User: The target is a Smr/MutS family protein from Myxococcia, possibly just one domain of it. The binder is an antibody Fv, numbered sequentially along each chain.

Target: MPPPAGGRAFVSPSKAAEPLLLEREANGLVLGKRPKAHRSILDALEDPRLEVDAKCDLHGHTAREAEREVLRFVRECQSRGKRWVLIIVGKGKHSAGGKPTLQSSVADALAKRAPARYVLAFRTAPRHLGGAGALVARLVDRL

Starting binder: VH: DVQLKQSGPGLVQPSQSLSITCTVSGFSLTDYNVHWVRQSPGKGLEWLGVIEHNGKTYYNAAFISRLTISKDNSKSQVFFKMNSLQANDTGIYYCGRESLRGNIDYWGQGTSVTVSS VL: DIQMTQTTSSLSASLGDRVTISCRASQDVRNRLNWYQQKPDGTVKLLIYYASNLYSGVPSRFSGSGSGTDYSLTISNLEQEDIATYFCQQDKRYPLTFGGGTKLEIK

Backbone model:
Amino acid sequence: MPPPAGGRAFVSPSKAAEPLLLEREANGLVLGKRPKAHRSILDALEDPRLEVDAKCDLHGHTAREAEREVLRFVRECQSRGKRWVLIIVGKGKHSAGGKPTLQSSVADALAKRAPARYVLAFRTAPRHLGGAGALVARLVDRL
Amino acid sequence: DVQLKQSGPGLVQPSQSLSITCTVSGFSLTDYNVHWVRQSPGKGLEWLGVIEHNGKTYYNAAFISRLTISKDNSKSQVFFKMNSLQANDTGIYYCGRESLRGNIDYWGQGTSVTVSS
Amino acid sequence: DIQMTQTTSSLSASLGDRVTISCRASQDVRNRLNWYQQKPDGTVKLLIYYASNLYSGVPSRFSGSGSGTDYSLTISNLEQEDIATYFCQQDKRYPLTFGGGTKLEIK
Repeated sequence: MPPPAGGRAFVSPSKAAEPLLLEREANGLVLGKRPKAHRSILDALEDPRLEVDAKCDLHGHTAREAEREVLRFVRECQSRGKRWVLIIVGKGKHSAGGKPTLQSSVADALAKRAPARYVLAFRTAPRHLGGAGALVARLVDRL
Repeated sequence: DVQLKQSGPGLVQPSQSLSITCTVSGFSLTDYNVHWVRQSPGKGLEWLGVIEHNGKTYYNAAFISRLTISKDNSKSQVFFKMNSLQANDTGIYYCGRESLRGNIDYWGQGTSVTVSS
Repeated sequence: DIQMTQTTSSLSASLGDRVTISCRASQDVRNRLNWYQQKPDGTVKLLIYYASNLYSGVPSRFSGSGSGTDYSLTISNLEQEDIATYFCQQDKRYPLTFGGGTKLEIK
């Protein structure tokens, strides 16, 4: 069947913690999506007219602090029916010592750890929402 | 690093079957869809079908009666089999990975197939 | 099915030139339009996706534009390595369909 148009995204609540697929581009851009979410959700995240329902500012946090805070943020937003959220991570600099940037750490958390339960898709924000300094995410709908 | 490597015969007699194996690395077949596309002098580039991450297949209607796409996730292999080849099936056959965005971001090297007239 | 048309089958230009390759869809593809480069050895690479987004690692002299049914690929400051055949392709619905290709040659 052809790829369907966008619409409501239903995911079983009992399937929490399933990892998102994560793609990283050579220029540092990131993209994550649940395998079963329709790919058109990523088109919505790239929309230059996208408006977000809530924001979380994590710049200046350690990776551990940021992971804990982003979990609180996405869980609370999802429970309140927020759909589109912005996560500000700041424009990190790569370390020669292999230390991941805050963006990379938060992207891993959203795709692979506890926050993934609440997230359908995310990407590096479009320019009007902060570009490489932020991630934008679509959360699982409230029933 | 993402790669798709193709194998299979280059010369096929009329009415015989074509089999091509696409071996992938750098990604899992349980995560990504793989498409098949051919290039022929008479019809240019033609989409043949797809096997999706979950094993579902979709085929171009013109080929559905003679084409089977399958995979073995544990071996990272996608299999292409097309029956009853004729001269107008001569061309270059490609496998390609569908990115999360839906485009084909990595292509195999192509398998040149000649069906003797 | 959505038909994709590239009316120019071959194009000859000089190094340093700016060239534009057109692609028309038989119906609105809502920017689900990709551009691929096929080198003479058969190697195929993605250049542009979603009509205008430059794929990672692709030189900035490539750009895409258009909407609806009319799309274009532009190559500025043409280089020897740009000798190739260029295909547009829609991914709005199955069957995926390609333009007929535009072969670029350098004088």

What is the site like?

Expert: Its strands carry the target's Leu21, Glu23 and Leu31, beside a helix bearing Arg39, Asp43 and Glu46. Every structure and binding outcome here is computed, with nothing measured.

User: Round one is heavy-chain Y32R + light-chain R32N + light-chain Y50H. Tyr32 hydrogen-bonds to target Glu23, Arg32 pairs with target Asp43, and Tyr50 only brushes the helix. Are these worth keeping?

Expert: No, predicted binding declines sharply, and no reliable complex emerges. Losing the Asp43 salt bridge may matter, but no replacement can be singled out.

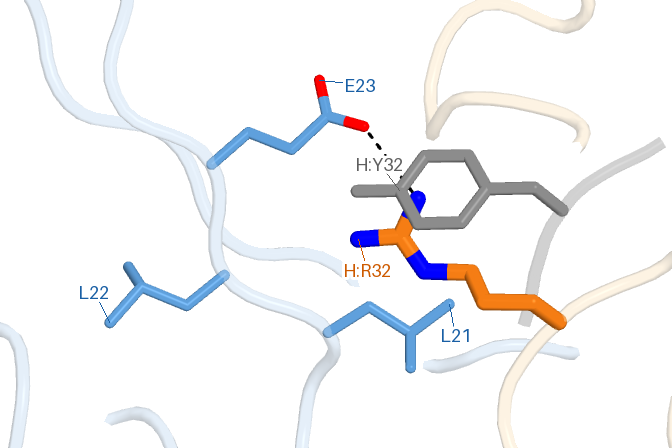
Heavy-chain Y32R near target Leu21, Leu22 and Glu23, with the old side chain gray, the new one orange and target residues blue. Here and below, any dashes link polar atoms that lie close in one sampled model; the text counts only contacts that most of the models share.

User: Any binding benefit from light-chain Y50R alone? This CDR-L2 tyrosine grazes target Asp43 and Glu46.

Expert: Yes, a predicted benefit, making this the running best. Arg50 forms salt bridges with both, probably because a long, positive side chain suits this acidic helix face.

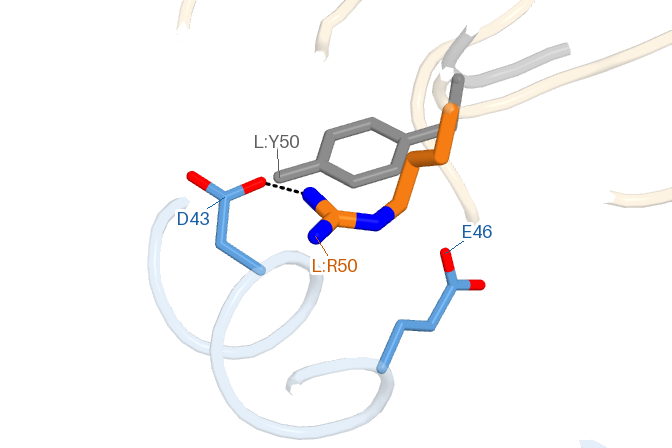
Light-chain Y50R with target Asp43 and Glu46.

User: Light-chain Ser56, in CDR-L2, rests against target Glu25 and hydrogen-bonds to the Ala26 backbone. Would S56R hold the target more firmly?

Expert: No, far less firmly in the prediction, with no dependable placement. Arginine may be too bulky for this close approach, despite the nearby acid.

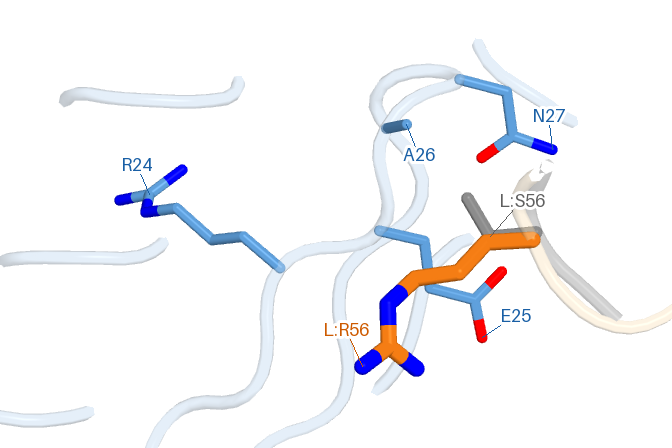
Light-chain S56R overlaid on the earlier pose, beside target Arg24 through Asn27.

User: In the running best, heavy-chain Tyr32 of CDR-H1 lies against target Leu21. Is Y32L worth keeping?

Expert: Yes, predicted binding improves greatly, and it becomes the running best. Leu32 packs against Glu23, while neighbouring heavy-chain Asp31 gains a hydrogen bond to the target's Leu22 backbone and a salt bridge with Lys112. Light-chain Ser56 loses its Glu25 and Ala26 contacts. The smaller leucine may let CDR-H1 settle against the strand.

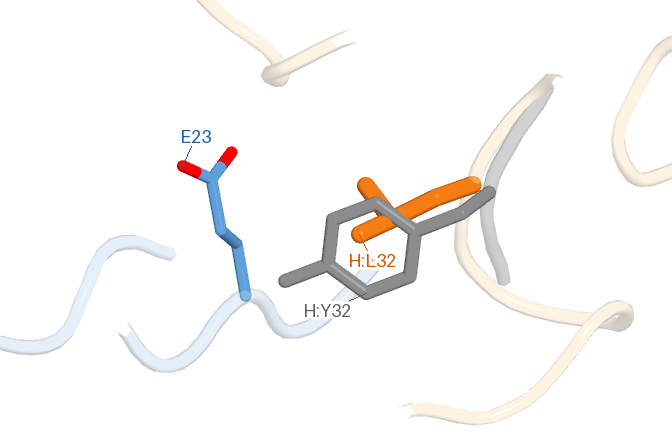
Heavy-chain Y32L near target Glu23, with the old binder overlaid on the new pose.

User: Any benefit from heavy-chain D31E + heavy-chain N103F + light-chain D91N? Asp31 contacts target Leu21, Leu22 and Lys112, Asn103 has no stable partner, and Asp91 holds target Arg39 by a backbone hydrogen bond and a salt bridge.

Expert: Yes, a predicted benefit, and all three enter the running best. Glu31 retains Leu22 and Lys112, Phe103 has no stable partner either, and Asn91 keeps only the hydrogen bond. Heavy-chain Leu100 gains packing on Leu22, but hydrogen bonds to the target's Arg24 and Ala26 disappear. These contacts don't clearly explain the gain.

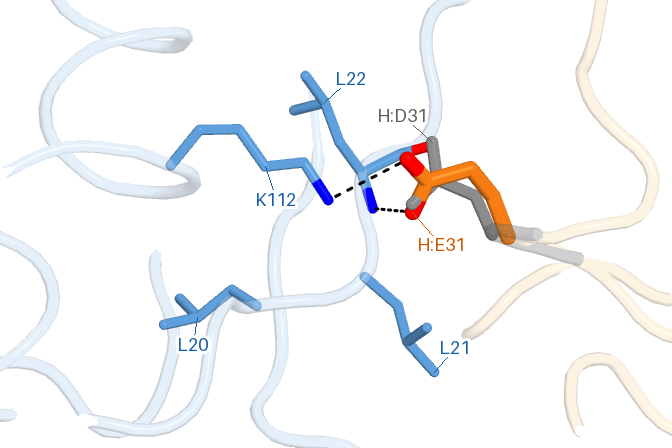
Heavy-chain D31E with target Leu20, Leu21, Leu22 and Lys112.

User: Would heavy-chain L32Q + L100G + G102P grip more firmly? Leu32 touches target Glu23. In CDR-H3, Leu100 nestles among target Leu21, Leu22, Glu23, Leu31 and Gly32, and Gly102 skims Arg39.

Expert: No, the predicted grip is far weaker, with no convincing complex. Removing hydrophobic packing and stiffening the loop could each contribute.

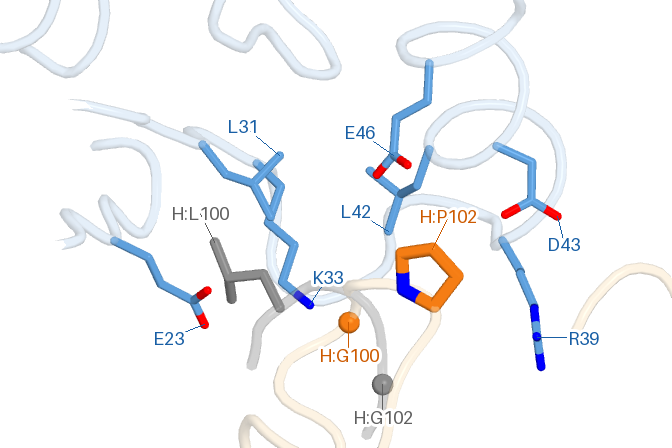
Heavy-chain L100G + G102P near target Glu23, Leu31, Arg39 and Leu42.

User: Is heavy-chain L100I + heavy-chain G102E + light-chain R50P worth keeping? Leu100 sits on the target's strands, Gly102 is near its Arg39, and Arg50 bridges its Asp43 and Glu46.

Expert: No, predicted binding declines. The binder shifts, with Ile100 still on the strands and Glu102 pairing with target Arg8 and Lys33. Pro50 merely packs against Arg39, so its lost salt bridges are one plausible cost.

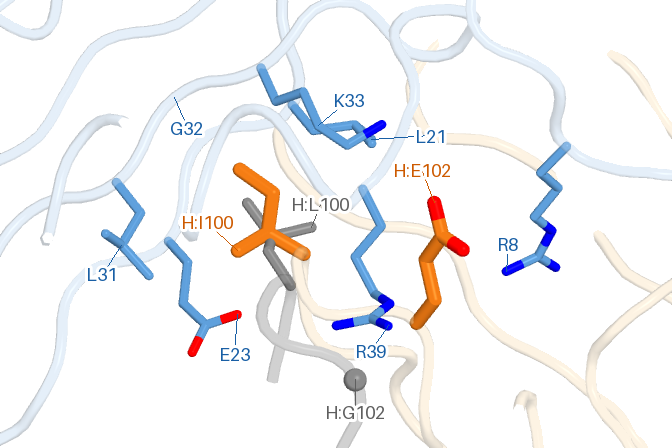
Heavy-chain L100I + G102E with target Arg8, Leu21, Leu31, Lys33 and Arg39.

User: Any benefit from light-chain R50G, where arginine pairs with target Asp43 and Glu46?

Expert: None, it's a predicted liability. Gly50 makes no lasting contact, and light-chain Tyr49 loses its hydrogen bond to Glu46. Arginine seems to secure this side of the interface.

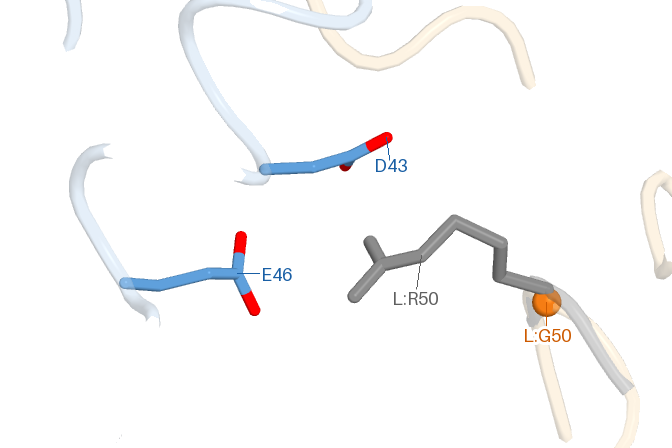
Light-chain R50G with target Asp43 and Glu46.

User: Heavy-chain Gly102 hardly reaches target Arg39. Would G102I hold on more firmly?

Expert: No, less firmly, as modelled. Ile102 packs against target Arg39 and Leu42, so the contacts don't explain the decline. The loop may need glycine's flexibility.

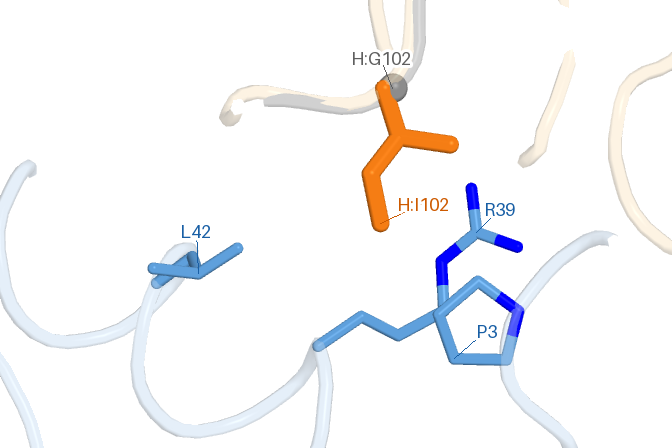
Heavy-chain G102I with target Pro3, Arg39 and Leu42.

User: Is heavy-chain L32H + R97K + L100R worth adopting? Leu32 packs against target Glu23, Arg97 forms a salt bridge with it, and Leu100 covers the target's strand leucines.

Expert: No, predicted binding falls steeply, without a trustworthy pose. A charge among those leucines is probably unfavorable, though all three replacements disturb Glu23's surroundings.

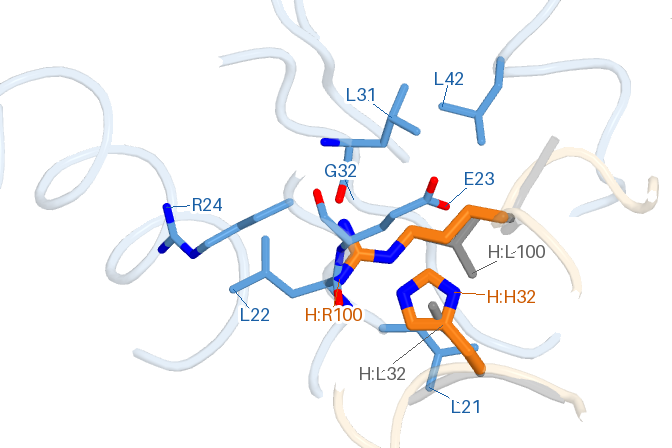
Heavy-chain L100R + L32H overlaid on the earlier pose, near target Leu21, Glu23 and Leu31.

User: Any benefit from heavy-chain L32P, at the leucine touching target Glu23?

Expert: None, it's a large predicted liability. Pro32 loses that contact, and heavy-chain Leu100 comes away from target Leu22 and Gly32. Proline may distort CDR-H1 and unsettle the neighbouring loop.

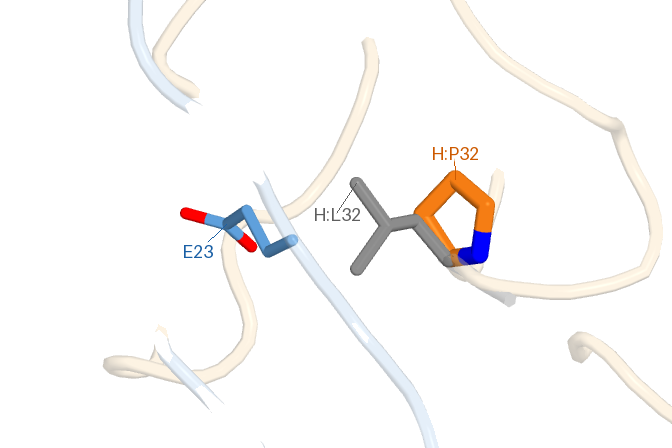
Heavy-chain L32P beside target Glu23.

User: Light-chain Arg50 bridges target Asp43 and Glu46. Would going back with R50Y give a firmer hold?

Expert: No, a looser one is predicted. Tyr50 finds no stable contact. With glycine and tyrosine both falling short, charge appears to matter more here than bulk.

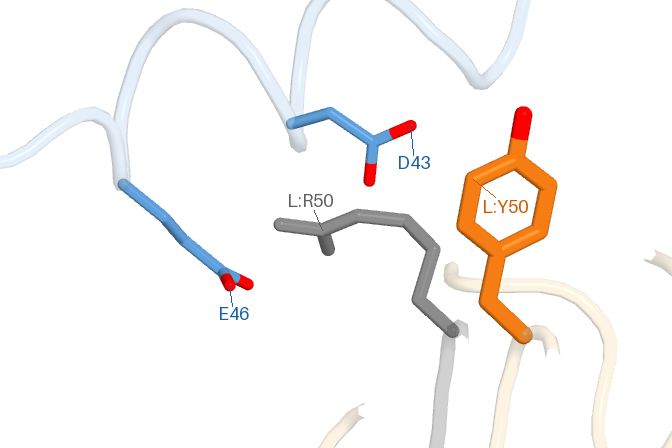
Light-chain R50Y with target Asp43 and Glu46.

User: Is heavy-chain L100F + light-chain Y49R + light-chain K92E worth keeping? Leu100 lies on the target's strands, framework Tyr49 hydrogen-bonds to its Glu46, and Lys92 grazes its Arg39.

Expert: No, predicted binding declines sharply, and the complex is uncertain. Phenylalanine may crowd the strands, but either light-chain replacement could also be responsible.

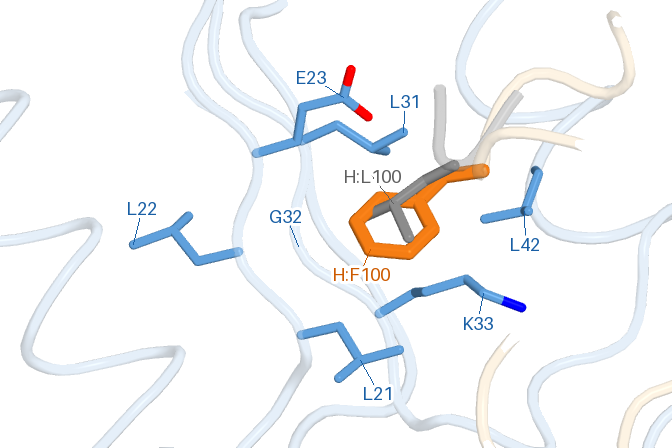
Heavy-chain L100F with target Leu21, Glu23, Leu31 and Leu42.

User: Any benefit from heavy-chain E31D + L100M + G102D? Glu31 holds target Leu22 and Lys112, Leu100 packs on the strands, and Gly102 brushes target Arg39.

Expert: None, they're a large predicted liability. Asp31 and Met100 keep similar contacts and Asp102 pairs with Arg39, while light-chain Tyr49 loses its hydrogen bond to Glu46. That hardly explains so large a drop, though replacing Gly102 may again hamper the loop.

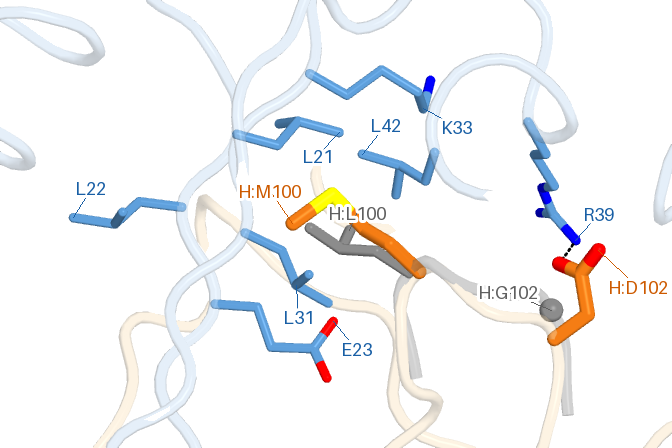
Heavy-chain L100M + G102D with target Leu21, Leu31, Arg39 and Leu42.

User: Would heavy-chain L100G alone hold more firmly? The leucine packs against target Leu21, Leu22 and Leu31, and its backbone hydrogen-bonds to Glu23.

Expert: No, far less firmly by prediction, with no reliable pose. This isolates Leu100, suggesting that its side chain anchors CDR-H3 on the strands.

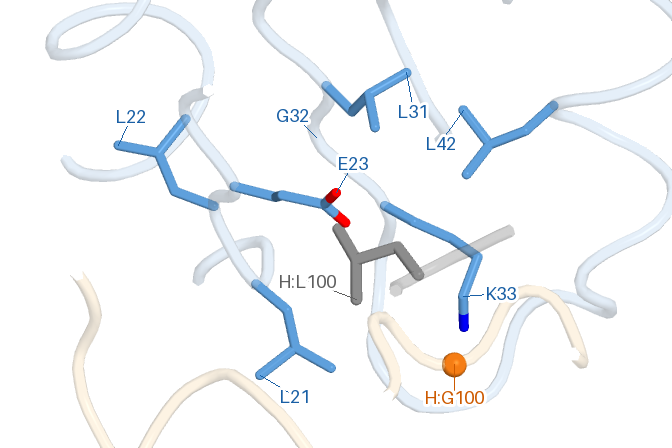
Heavy-chain L100G overlaid on the earlier pose, near target Leu21, Leu22, Glu23 and Leu31.

User: Which design comes out best overall?

Expert: The one from round five, carrying heavy-chain D31E + Y32L + N103F and light-chain Y50R + D91N. Its interface is confidently modelled, and it is predicted to bind far better than the start.

Final binder: VH: DVQLKQSGPGLVQPSQSLSITCTVSGFSLTELNVHWVRQSPGKGLEWLGVIEHNGKTYYNAAFISRLTISKDNSKSQVFFKMNSLQANDTGIYYCGRESLRGFIDYWGQGTSVTVSS VL: DIQMTQTTSSLSASLGDRVTISCRASQDVRNRLNWYQQKPDGTVKLLIYRASNLYSGVPSRFSGSGSGTDYSLTISNLEQEDIATYFCQQNKRYPLTFGGGTKLEIK

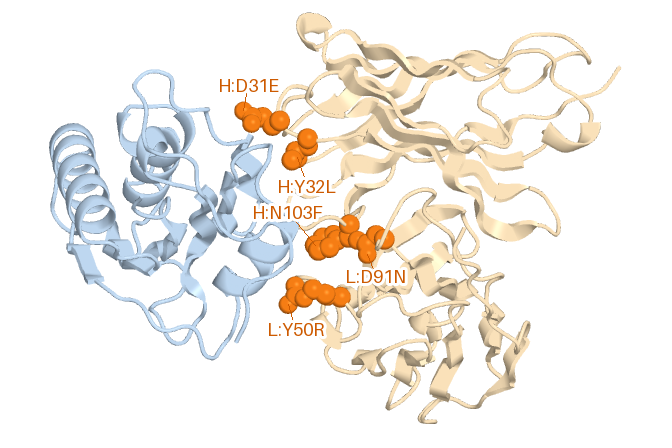
The whole final complex, with the target pale blue, the binder pale orange and side chains that differ from the start as orange spheres.

User: What does this target want from a binder?

Expert: On the target's strands, the predictions favor hydrophobic leucines at heavy-chain positions 100 and 32, with Leu100 covering Leu21, Leu22 and Leu31, and Leu32 against Glu23. The best model also pairs heavy-chain Arg97 with target Glu23 and heavy-chain Glu31 with target Lys112, though neither is tested alone.

On the helix, they favor a positive side chain at light-chain position 50, where arginine reaches Asp43 and Glu46, flanked by light-chain Arg32 and Tyr49.

They favor keeping heavy-chain Gly102 and light-chain Ser56, and avoiding glycine at heavy-chain 100, proline at heavy-chain 32 and arginine at light-chain 56. Extra contacts are not enough, since every design replacing Gly102 has weaker predicted binding, even when the new side chain finds a partner.